# Reviewing mutations in a minibinder against lipoprotein signal peptidase

Target, bacterial lipoprotein signal peptidase: MTDTTTSMPAVEQQAILQATQKWLQTIVIGLNFCPFAQREFDANRIHYAITDHRKTEDVLAALQVEWQRLDQQSDIATTLLVLPYGFEGFWDYLDLVDMAEQLLVMDGYEGIYQVASFHPDYCFADADEQDPANFTNRSPYPMLHILREDQLSQALDHHPDPEAIPATNMAKARAMGYQQLETLRLACFK

Starting binder, 63 residues: ETTRAERLSIFYFYQQIAKNPGYDRPDSDSPEEALRYYIEKYKDDPELLAFLERLLRRYLARQ

The two are predicted to dock like this:
Amino acid sequence: MTDTTTSMPAVEQQAILQATQKWLQTIVIGLNFCPFAQREFDANRIHYAITDHRKTEDVLAALQVEWQRLDQQSDIATTLLVLPYGFEGFWDYLDLVDMAEQLLVMDGYEGIYQVASFHPDYCFADADEQDPANFTNRSPYPMLHILREDQLSQALDHHPDPEAIPATNMAKARAMGYQQLETLRLACFK
Amino acid sequence: ETTRAERLSIFYFYQQIAKNPGYDRPDSDSPEEALRYYIEKYKDDPELLAFLERLLRRYLARQ
């Protein structure tokens, strides 16, 4: 299900949605970086909020609308707030993420929702920029991923070895290598 | 022993913003410290500044 908060042309919105869905299908699901994503993707329970807001305060307000939507619509498993403009710089994006986390606590959503980070230039703390492991979080567009903590917690409780997932992902990404993963990421735009 | 919250963060969507070597944001112990940092950093952006100051006032009113 797609609901946009943008005035950008429909053809542009559709291209952004297609790239995001291809990334979910071919990388997140296809490489098993999130072993829980397939079910929600197939059931159309992912809400895509594509916005043309370029200002941090407007994105933070949009995030508050998306939390309220999740409060009201239990059929949405998770939301991707996609930010095609204004956050191309990874440092500016990290400021946004930190402010979003403060706002989450202030709005009383700690323990209820979580915000996860995806960015084309994503780099884990203490990781080299060329580390292929970064591709677990290198999306086609900057975005904020809003998760329901109770659903994620239930999925982890039923997973045979959830503590091994990050190391498994890192090993797979490093075995594939930077060039192969970047080729897959760029293919999401085609 | 990792906590449940750490497992949720580490598993798929983990990010350690404070440890990124090129990202110059000091660690903070509270929402107040983080908000004051961004208020100073973005003092020349009047709409973001107004938003951040409103959020800080809301936080302080709860204390």
């Amino acid at each position: 299900m797609t609901d946009t908060t943008t005035s950008m042309p429909a053809v542009e919105q559709q291209a952004i949605l297609q790239a995001t869905q291809k990334w979910l299908q071919t990388i997140v699901i296809g490489l098993n970086f999130c072993p829980f994503a397939q079910r929600e993707f197939d059931a159309n329970r992912i809400h895509y909020a594509i916005t043309d807001h370029r200002k941090t305060e407007d994105v933070l307000a949009a995030l508050q609308v998306e939390w309220q939507r999740l409060d009201q619509q239990s059929d949405i498993a998770t939301t991707l707030l996609v930010l095609p403009y204004g956050f191309e710089g990874f440092w500016d994006y990290l400021d946004l993420v930190d402010m979003a986390e403060q706002l989450l606590v202030m709005d009383g959503y700690e323990g209820i929702y979580q915000v996860a980070s995806f960015h084309p230039d994503y780099c884990f703390a203490d990781a080299d920029e060329q580390d292929p492991a970064n591709f677990t979080n290198r999306s086609p567009y900057p975005m904020l991923h809003i998760l329901r903590e109770d659903q994620l917690s239930q999925a982890l409780d039923h997973h045979p070895d959830p503590e091994a997932i990050p190391a498994t992902n890192m090993a797979k990404a490093r075995a594939m290598g930077y060039q192969q993963l970047e080729t897959l990421r760029l293919a999401c735009f085609k | 022993e990792t906590t449940r919250a750490e497992r949720l963060s580490i598993f798929y969507f983990y990010q350690q913003i404070a440890k990124n070597p090129g990202y110059d944001r000091p660690d903070s112990d509270s929402p107040e410290e983080a908000l004051r940092y961004y208020i100073e950093k973005y003092k020349d952006d009047p709409e973001l500044l107004a938003f951040l100051e409103r959020l800080l006032r809301r936080y302080l009113a709860r204390q």

The site is a helical surface where the target's acidic E57, D95 and D98 lie among its hydrophobic L60, W91, L94, M99, L103 and M106. The starting binder covers it with its second and third helices and part of a long loop that follows its first helix.

All structures and effects described here are model predictions, with no experimental test behind them. Each design is made from and compared with the template, the best sequence up to that point.

## F13G/Y23R

The predicted effect of F13G/Y23R is strongly positive, and this design becomes the template. In the binder's loop, F13 has no stable contact, and G13 only grazes target P166 and N169. Y23 lies against target W91, L94 and D95, hydrogen bonding to D95, whereas R23 forms a salt bridge with target D98.

The pose also shifts: binder Y12 gains target A116 and H145, and binder A18 reaches target F90. Arginine suits the acidic surface, and glycine may let the loop settle differently, but neither mutation can be credited alone.

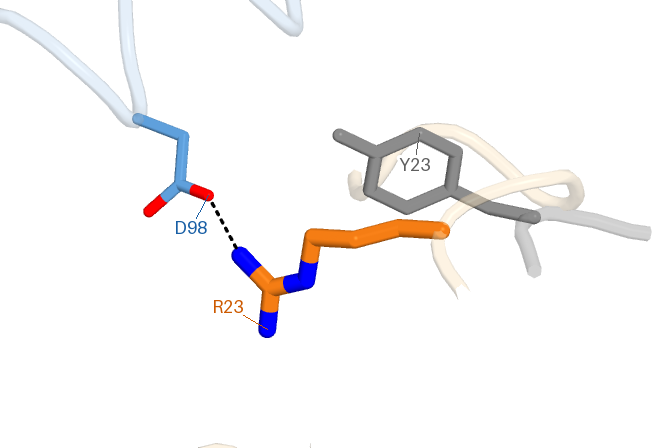
Y23R beside target D98, with the old binder overlaid on the new pose, the old side chain in gray, the new in orange and the target in blue. Only one of the repeated predictions is pictured each time, with dashes for its possible hydrogen bonds; the text counts only contacts that most of the models share.

## F51N/L55M

Predicted binding is weaker with F51N/L55M, both in the third helix. F51 covers target E57 and L60; N51 hydrogen bonds to E57 but leaves L60. M55 keeps the contacts of L55 with target L103 and M106 and adds Q102. Lost aromatic cover is a plausible cost, though methionine may contribute, and binder P31 also loses target V105 and M106.

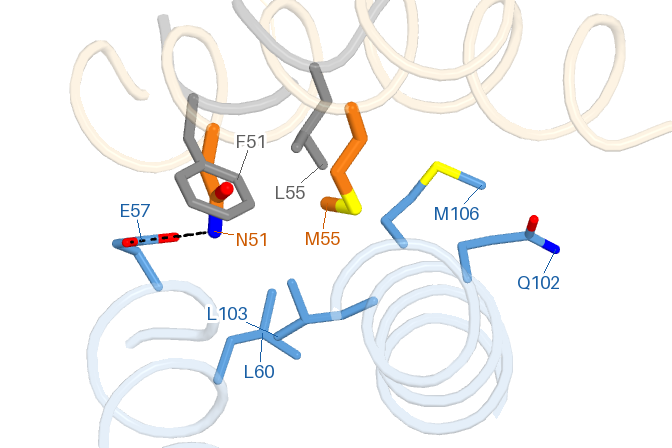
F51N/L55M near target E57, L60, Q102, L103 and M106, with the old binder overlaid on the new pose.

## Y38F

Y38F is predicted to be deleterious. The ring, on the second helix, still rests against target D95, D98 and M99, but without the hydroxyl it cannot hydrogen bond to D98. Binder Y12 loses contacts too. A ring lying beside carboxylates probably benefits from carrying a hydrogen bond donor.

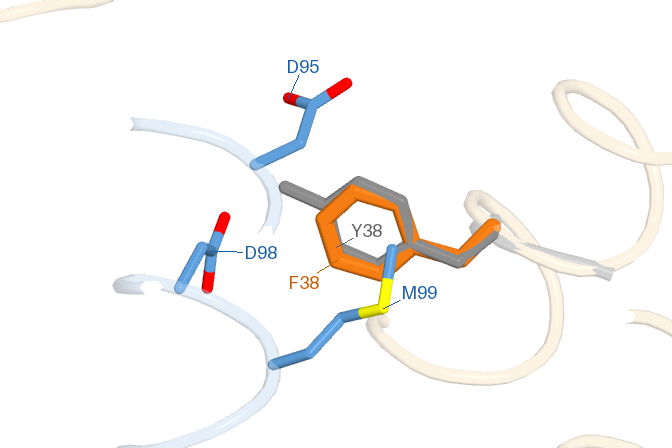
Y38F with target D95, D98 and M99.

## R7Y/A18I

By the model, R7Y/A18I is less likely to bind. R7, in the first helix, touches target L156 and forms a salt bridge with D157; tyrosine keeps neither. In the loop, A18 nestles against target F90, L94 and Y122, with a backbone hydrogen bond to Y122, while isoleucine retains only L94. Nearby, binder N20 loses its hydrogen bonds. Lost charge pairing, a crowded loop or both could be responsible.

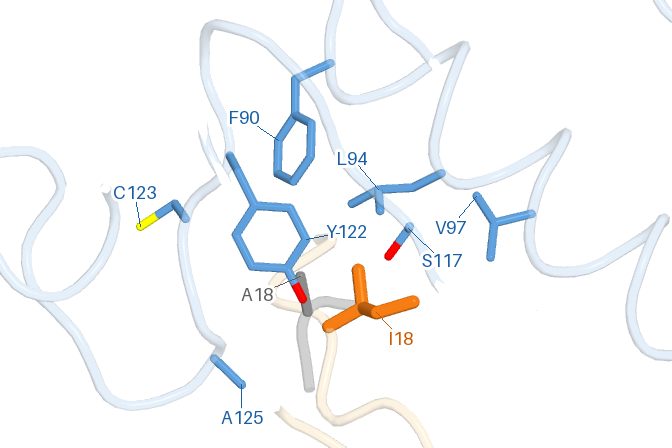
A18I among target residues including F90, L94 and Y122.

## Y14A

Y14A is predicted to be neutral, so the template stays. The loop tyrosine lies against target F124 and M170, whereas alanine merely brushes P166. Removing so large a ring with little effect suggests that these contacts contribute little.

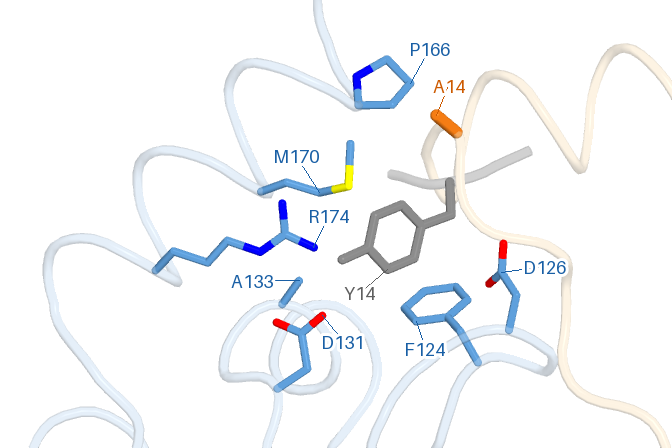
Y14A with target residues including F124, P166 and M170.

## R25S

The predicted effect of R25S is negative. This loop arginine forms a salt bridge with target D98, and serine, short and uncharged, finds no lasting partner. Binder N20 also loses its hydrogen bond to the backbone of target W91. Although binder R23 already pairs with D98, the acidic patch appears to reward further positive charge.

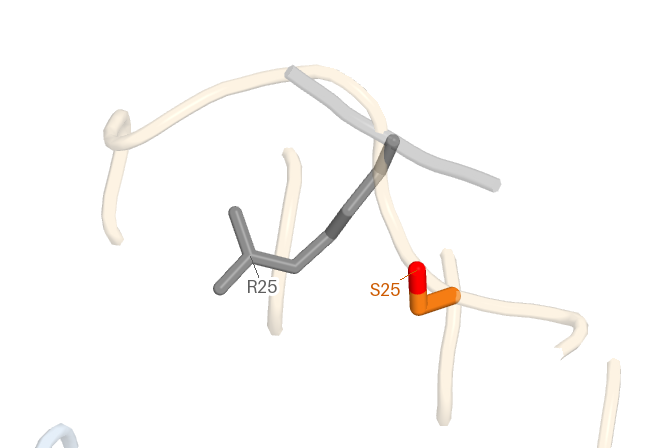
R25S, with the old binder overlaid on the new pose and no target residue close enough to draw.

## R7I/L8V

R7I/L8V weakens predicted binding. I7 gives up the arginine's contacts with target L156 and D157. L8 reaches target L152, while the shorter V8 only skims Q114. Both designs that replace R7 fare worse, which hints that its salt bridge matters, but each carries another mutation. Here, the β-branched residues may also destabilize the first helix.

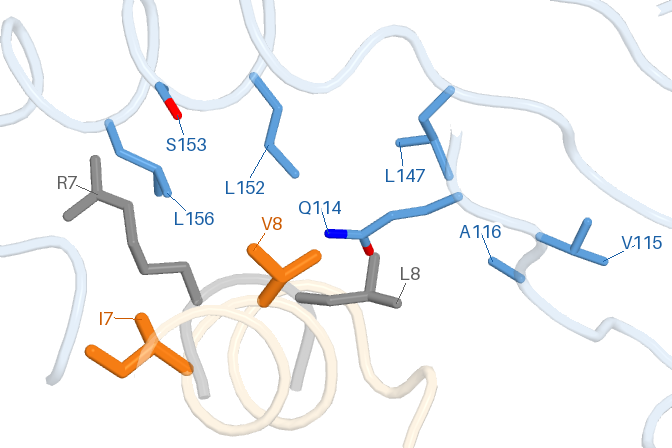
R7I/L8V with target residues including Q114, L152 and L156.

## R4L

R4L leaves predicted binding about the same and is not retained. The salt bridge from R4 to target E149 disappears, and leucine makes no stable contact in its place. This pair, near the binder's N-terminus, may be too exposed to water to add much.

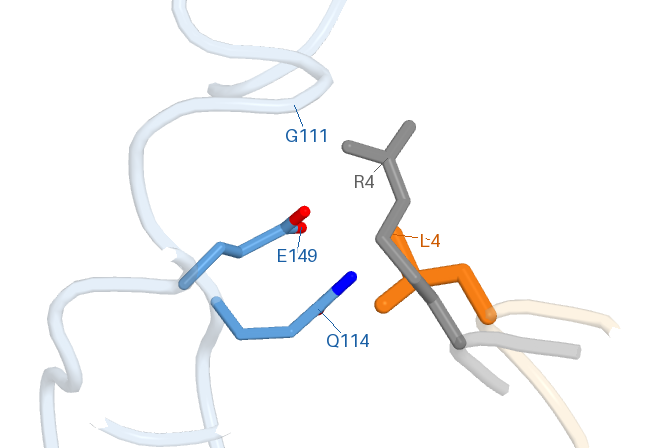
R4L near target G111, Q114 and E149.

## Y12H/R25N

Y12H/R25N is predicted to be deleterious. Y12, in the first helix, sits against target A116, F118 and L147 and hydrogen bonds to H145. Histidine keeps only A116 and adds a backbone hydrogen bond to target N137. N25 loses the salt bridge to target D98. Since R25S is unfavorable alone, the lost arginine could explain this result without any cost from histidine.

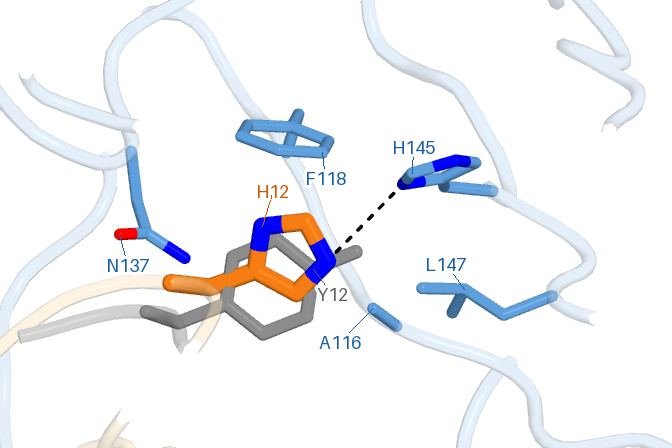
Y12H with target A116, F118, N137, H145 and L147.

## F11W

The predicted effect of F11W is neutral, leaving the template unchanged. F11, on the first helix, meets a hydrophobic cluster of target C34, F36, L147 and L152, of which tryptophan holds only C34. The contacts do not explain why this loss is tolerated.

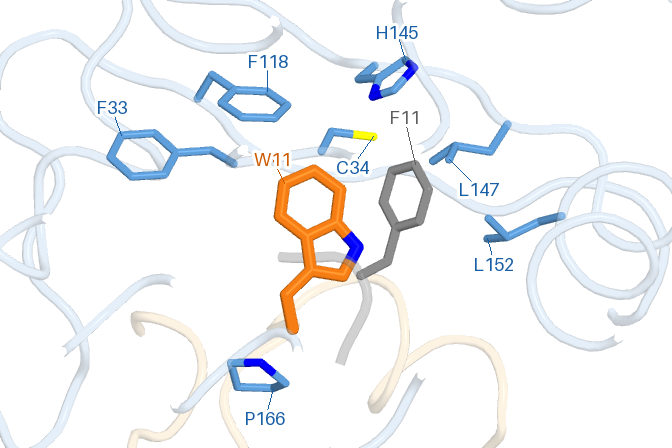
F11W with target residues including C34, L147 and L152.

## Y12F/N20G

The model makes Y12F/N20G less likely to bind. F12 loses the hydrogen bond to target H145, but its ring lies against target V28, C34, F118 and H145. In the loop, N20 touches target W91 and L94 and hydrogen bonds to D95 and the W91 backbone; glycine does none of this.

The H145 bond also vanishes in the neutral R4L and F11W designs, so losing N20 is the likelier cause, though it is not isolated.

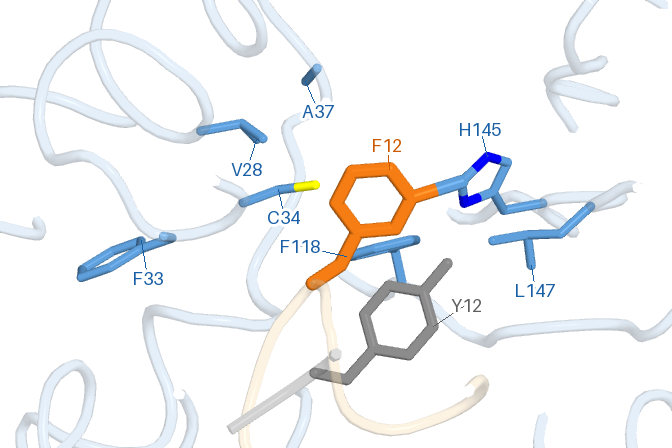
Y12F with target residues including V28, C34, F118 and H145.

## I17T/L48M

I17T/L48M is predicted to be neutral and is not carried forward. Loop residue I17 makes only glancing contact with target Y122, F124 and A125, while T17 forms a main-chain hydrogen bond with A125. On the third helix, L48 touches target T56 and E57, and methionine keeps only T56. The changes may each be minor, or they may cancel.

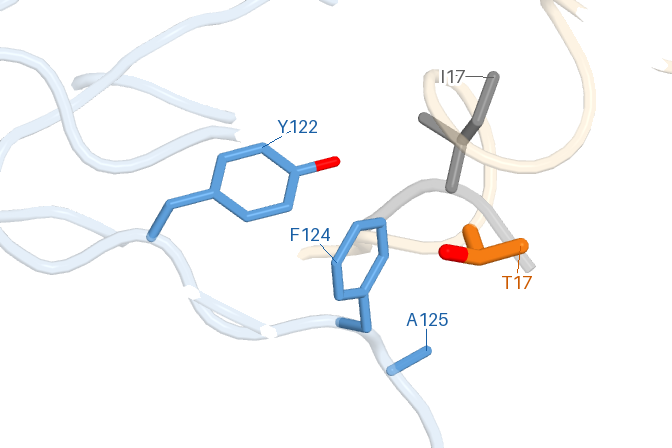
I17T beside target Y122, F124 and A125.

## I10M

Predicted binding is essentially unchanged by I10M, and the template keeps isoleucine. This first-helix residue rests on target P162, and the longer methionine also reaches E163. Touching a charged surface residue probably buries little extra nonpolar area.

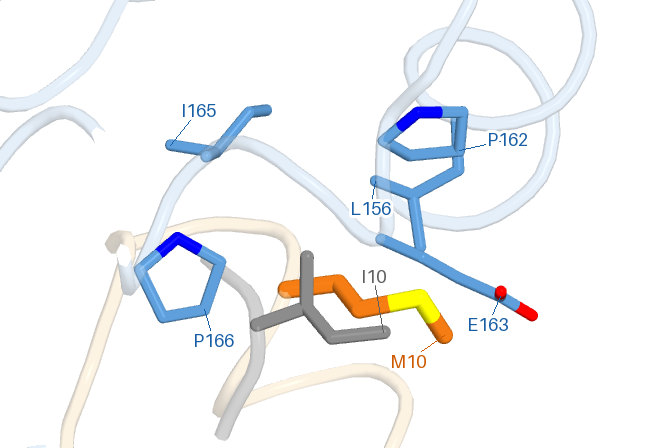
I10M with target residues including P162 and E163.

## A18D/A34Q

A18D/A34Q has a negative predicted effect. D18 loses all of the alanine's contacts with target F90, L94 and Y122, and binder N20 again loses its hydrogen bonds. On the second helix, A34 fits against target Q102, while glutamine only brushes D98 and Q102. A carboxylate is a poor match for a hydrophobic spot on an acidic face, although Q34 may share the cost.

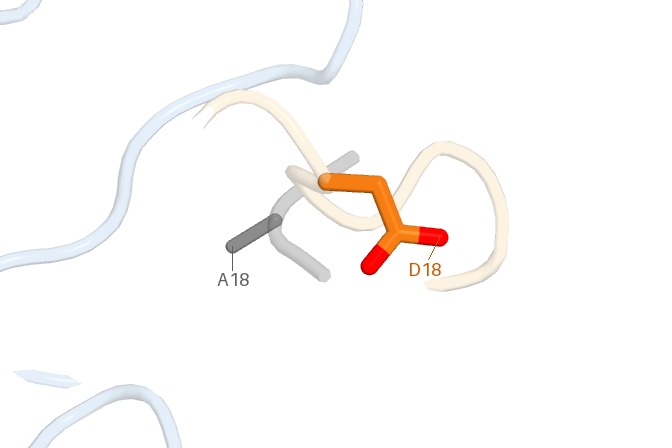
A18D, with the old binder overlaid on the new pose and no target residue near enough to show.

## A18V

Predicted binding is weaker with A18V. Valine keeps target F90, L94 and Y122 and adds F124, but the backbone hydrogen bond to Y122 is gone. Isoleucine and aspartate lose that bond too, and this single mutation shows that even a modest enlargement is unfavorable. Alanine's small size probably lets the loop backbone approach closely.

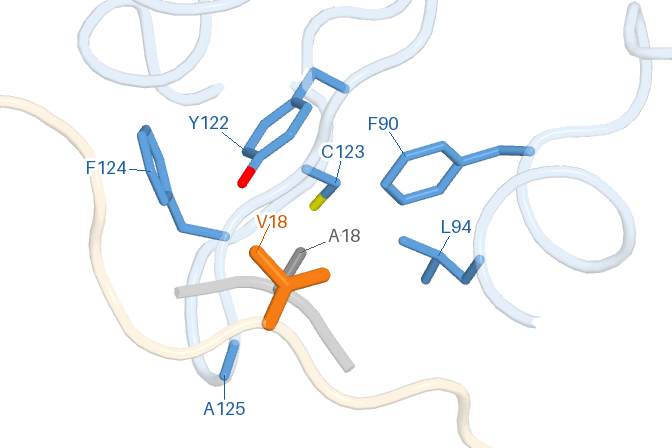
A18V among target residues including F90, L94, Y122 and F124.

## L35K

L35K is predicted to be strongly deleterious. L35, on the second helix, leans on target M106, and lysine makes no stable target contact. Binder L52 also loses target M99. Beyond the lost contact, a charge here may disturb the nonpolar packing that positions the binder's helices.

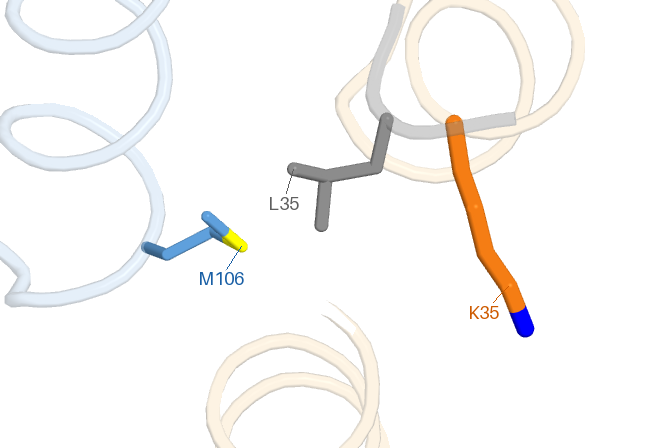
L35K near target M106.

## Q16N

Q16N is neutral in the prediction and is not adopted. Loop residue Q16 touches target D126, while N16 instead makes a main-chain hydrogen bond with target A125. That bond needs no particular side chain, which may explain the indifference.

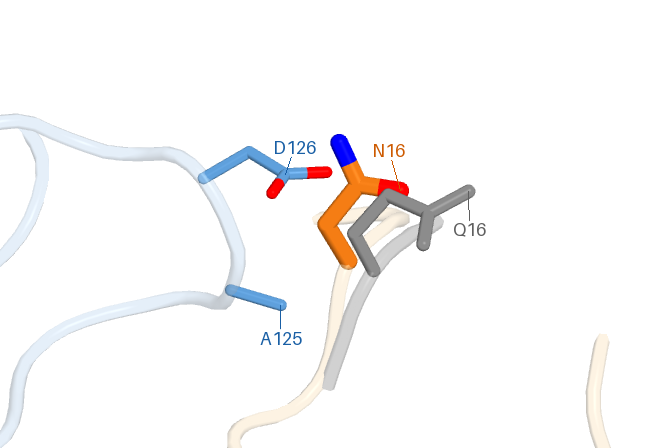
Q16N beside target A125 and D126.

## L35I

L35I is predicted to be beneficial and becomes the template. Isoleucine keeps the contact with target M106 and adds Q102, while binder R7 gains target S153. Together with L35K, this suggests that the position needs a nonpolar side chain, and that branching nearer the backbone fits this surface better.

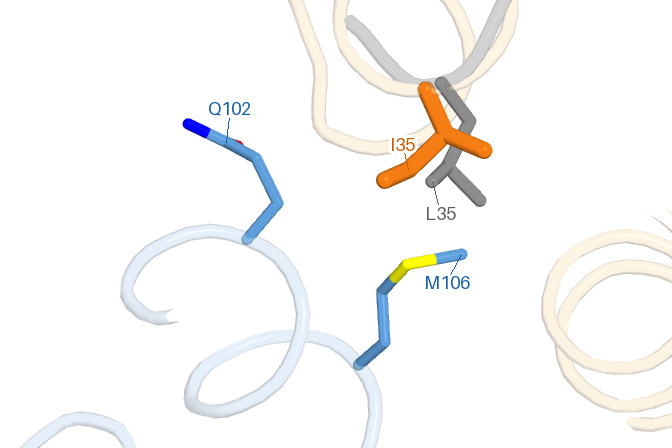
L35I with target Q102 and M106.

## The final design

The best design carries F13G/Y23R/L35I. Its predicted binding is much stronger than that of the starting binder, and its interface is modelled with confidence.

Final sequence: ETTRAERLSIFYGYQQIAKNPGRDRPDSDSPEEAIRYYIEKYKDDPELLAFLERLLRRYLARQ

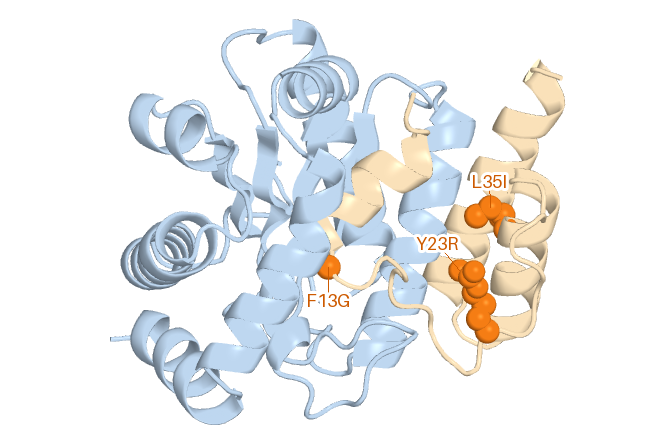
The final complex, with the target in pale blue, the binder in pale orange and side chains that differ from the start as orange spheres.

## What this target wants

The predictions favor positive charges and hydrogen bond donors facing target D95 and D98. Single mutations support binder R25 and the Y38 hydroxyl, while R23 and N20 are supported only by paired mutations. Binder G13 is worth keeping with R23, since their benefit is never separated.

Against target Q102 and M106, the model prefers a nonpolar residue at binder position 35, with isoleucine the best of those tried. Against target F90, L94 and Y122, it prefers a small alanine at position 18, preserving the backbone hydrogen bond. Binder R7 near target D157 and F51 over target L60 are sensible to retain, on less direct evidence.

Binder positions 4, 10, 11, 14 and 16 tolerate the substitutions tried, as do 17 and 48 together. The changes to avoid, by these predictions, are lysine at 35, bulk or negative charge at 18, and removal of the groups that pair with target D98.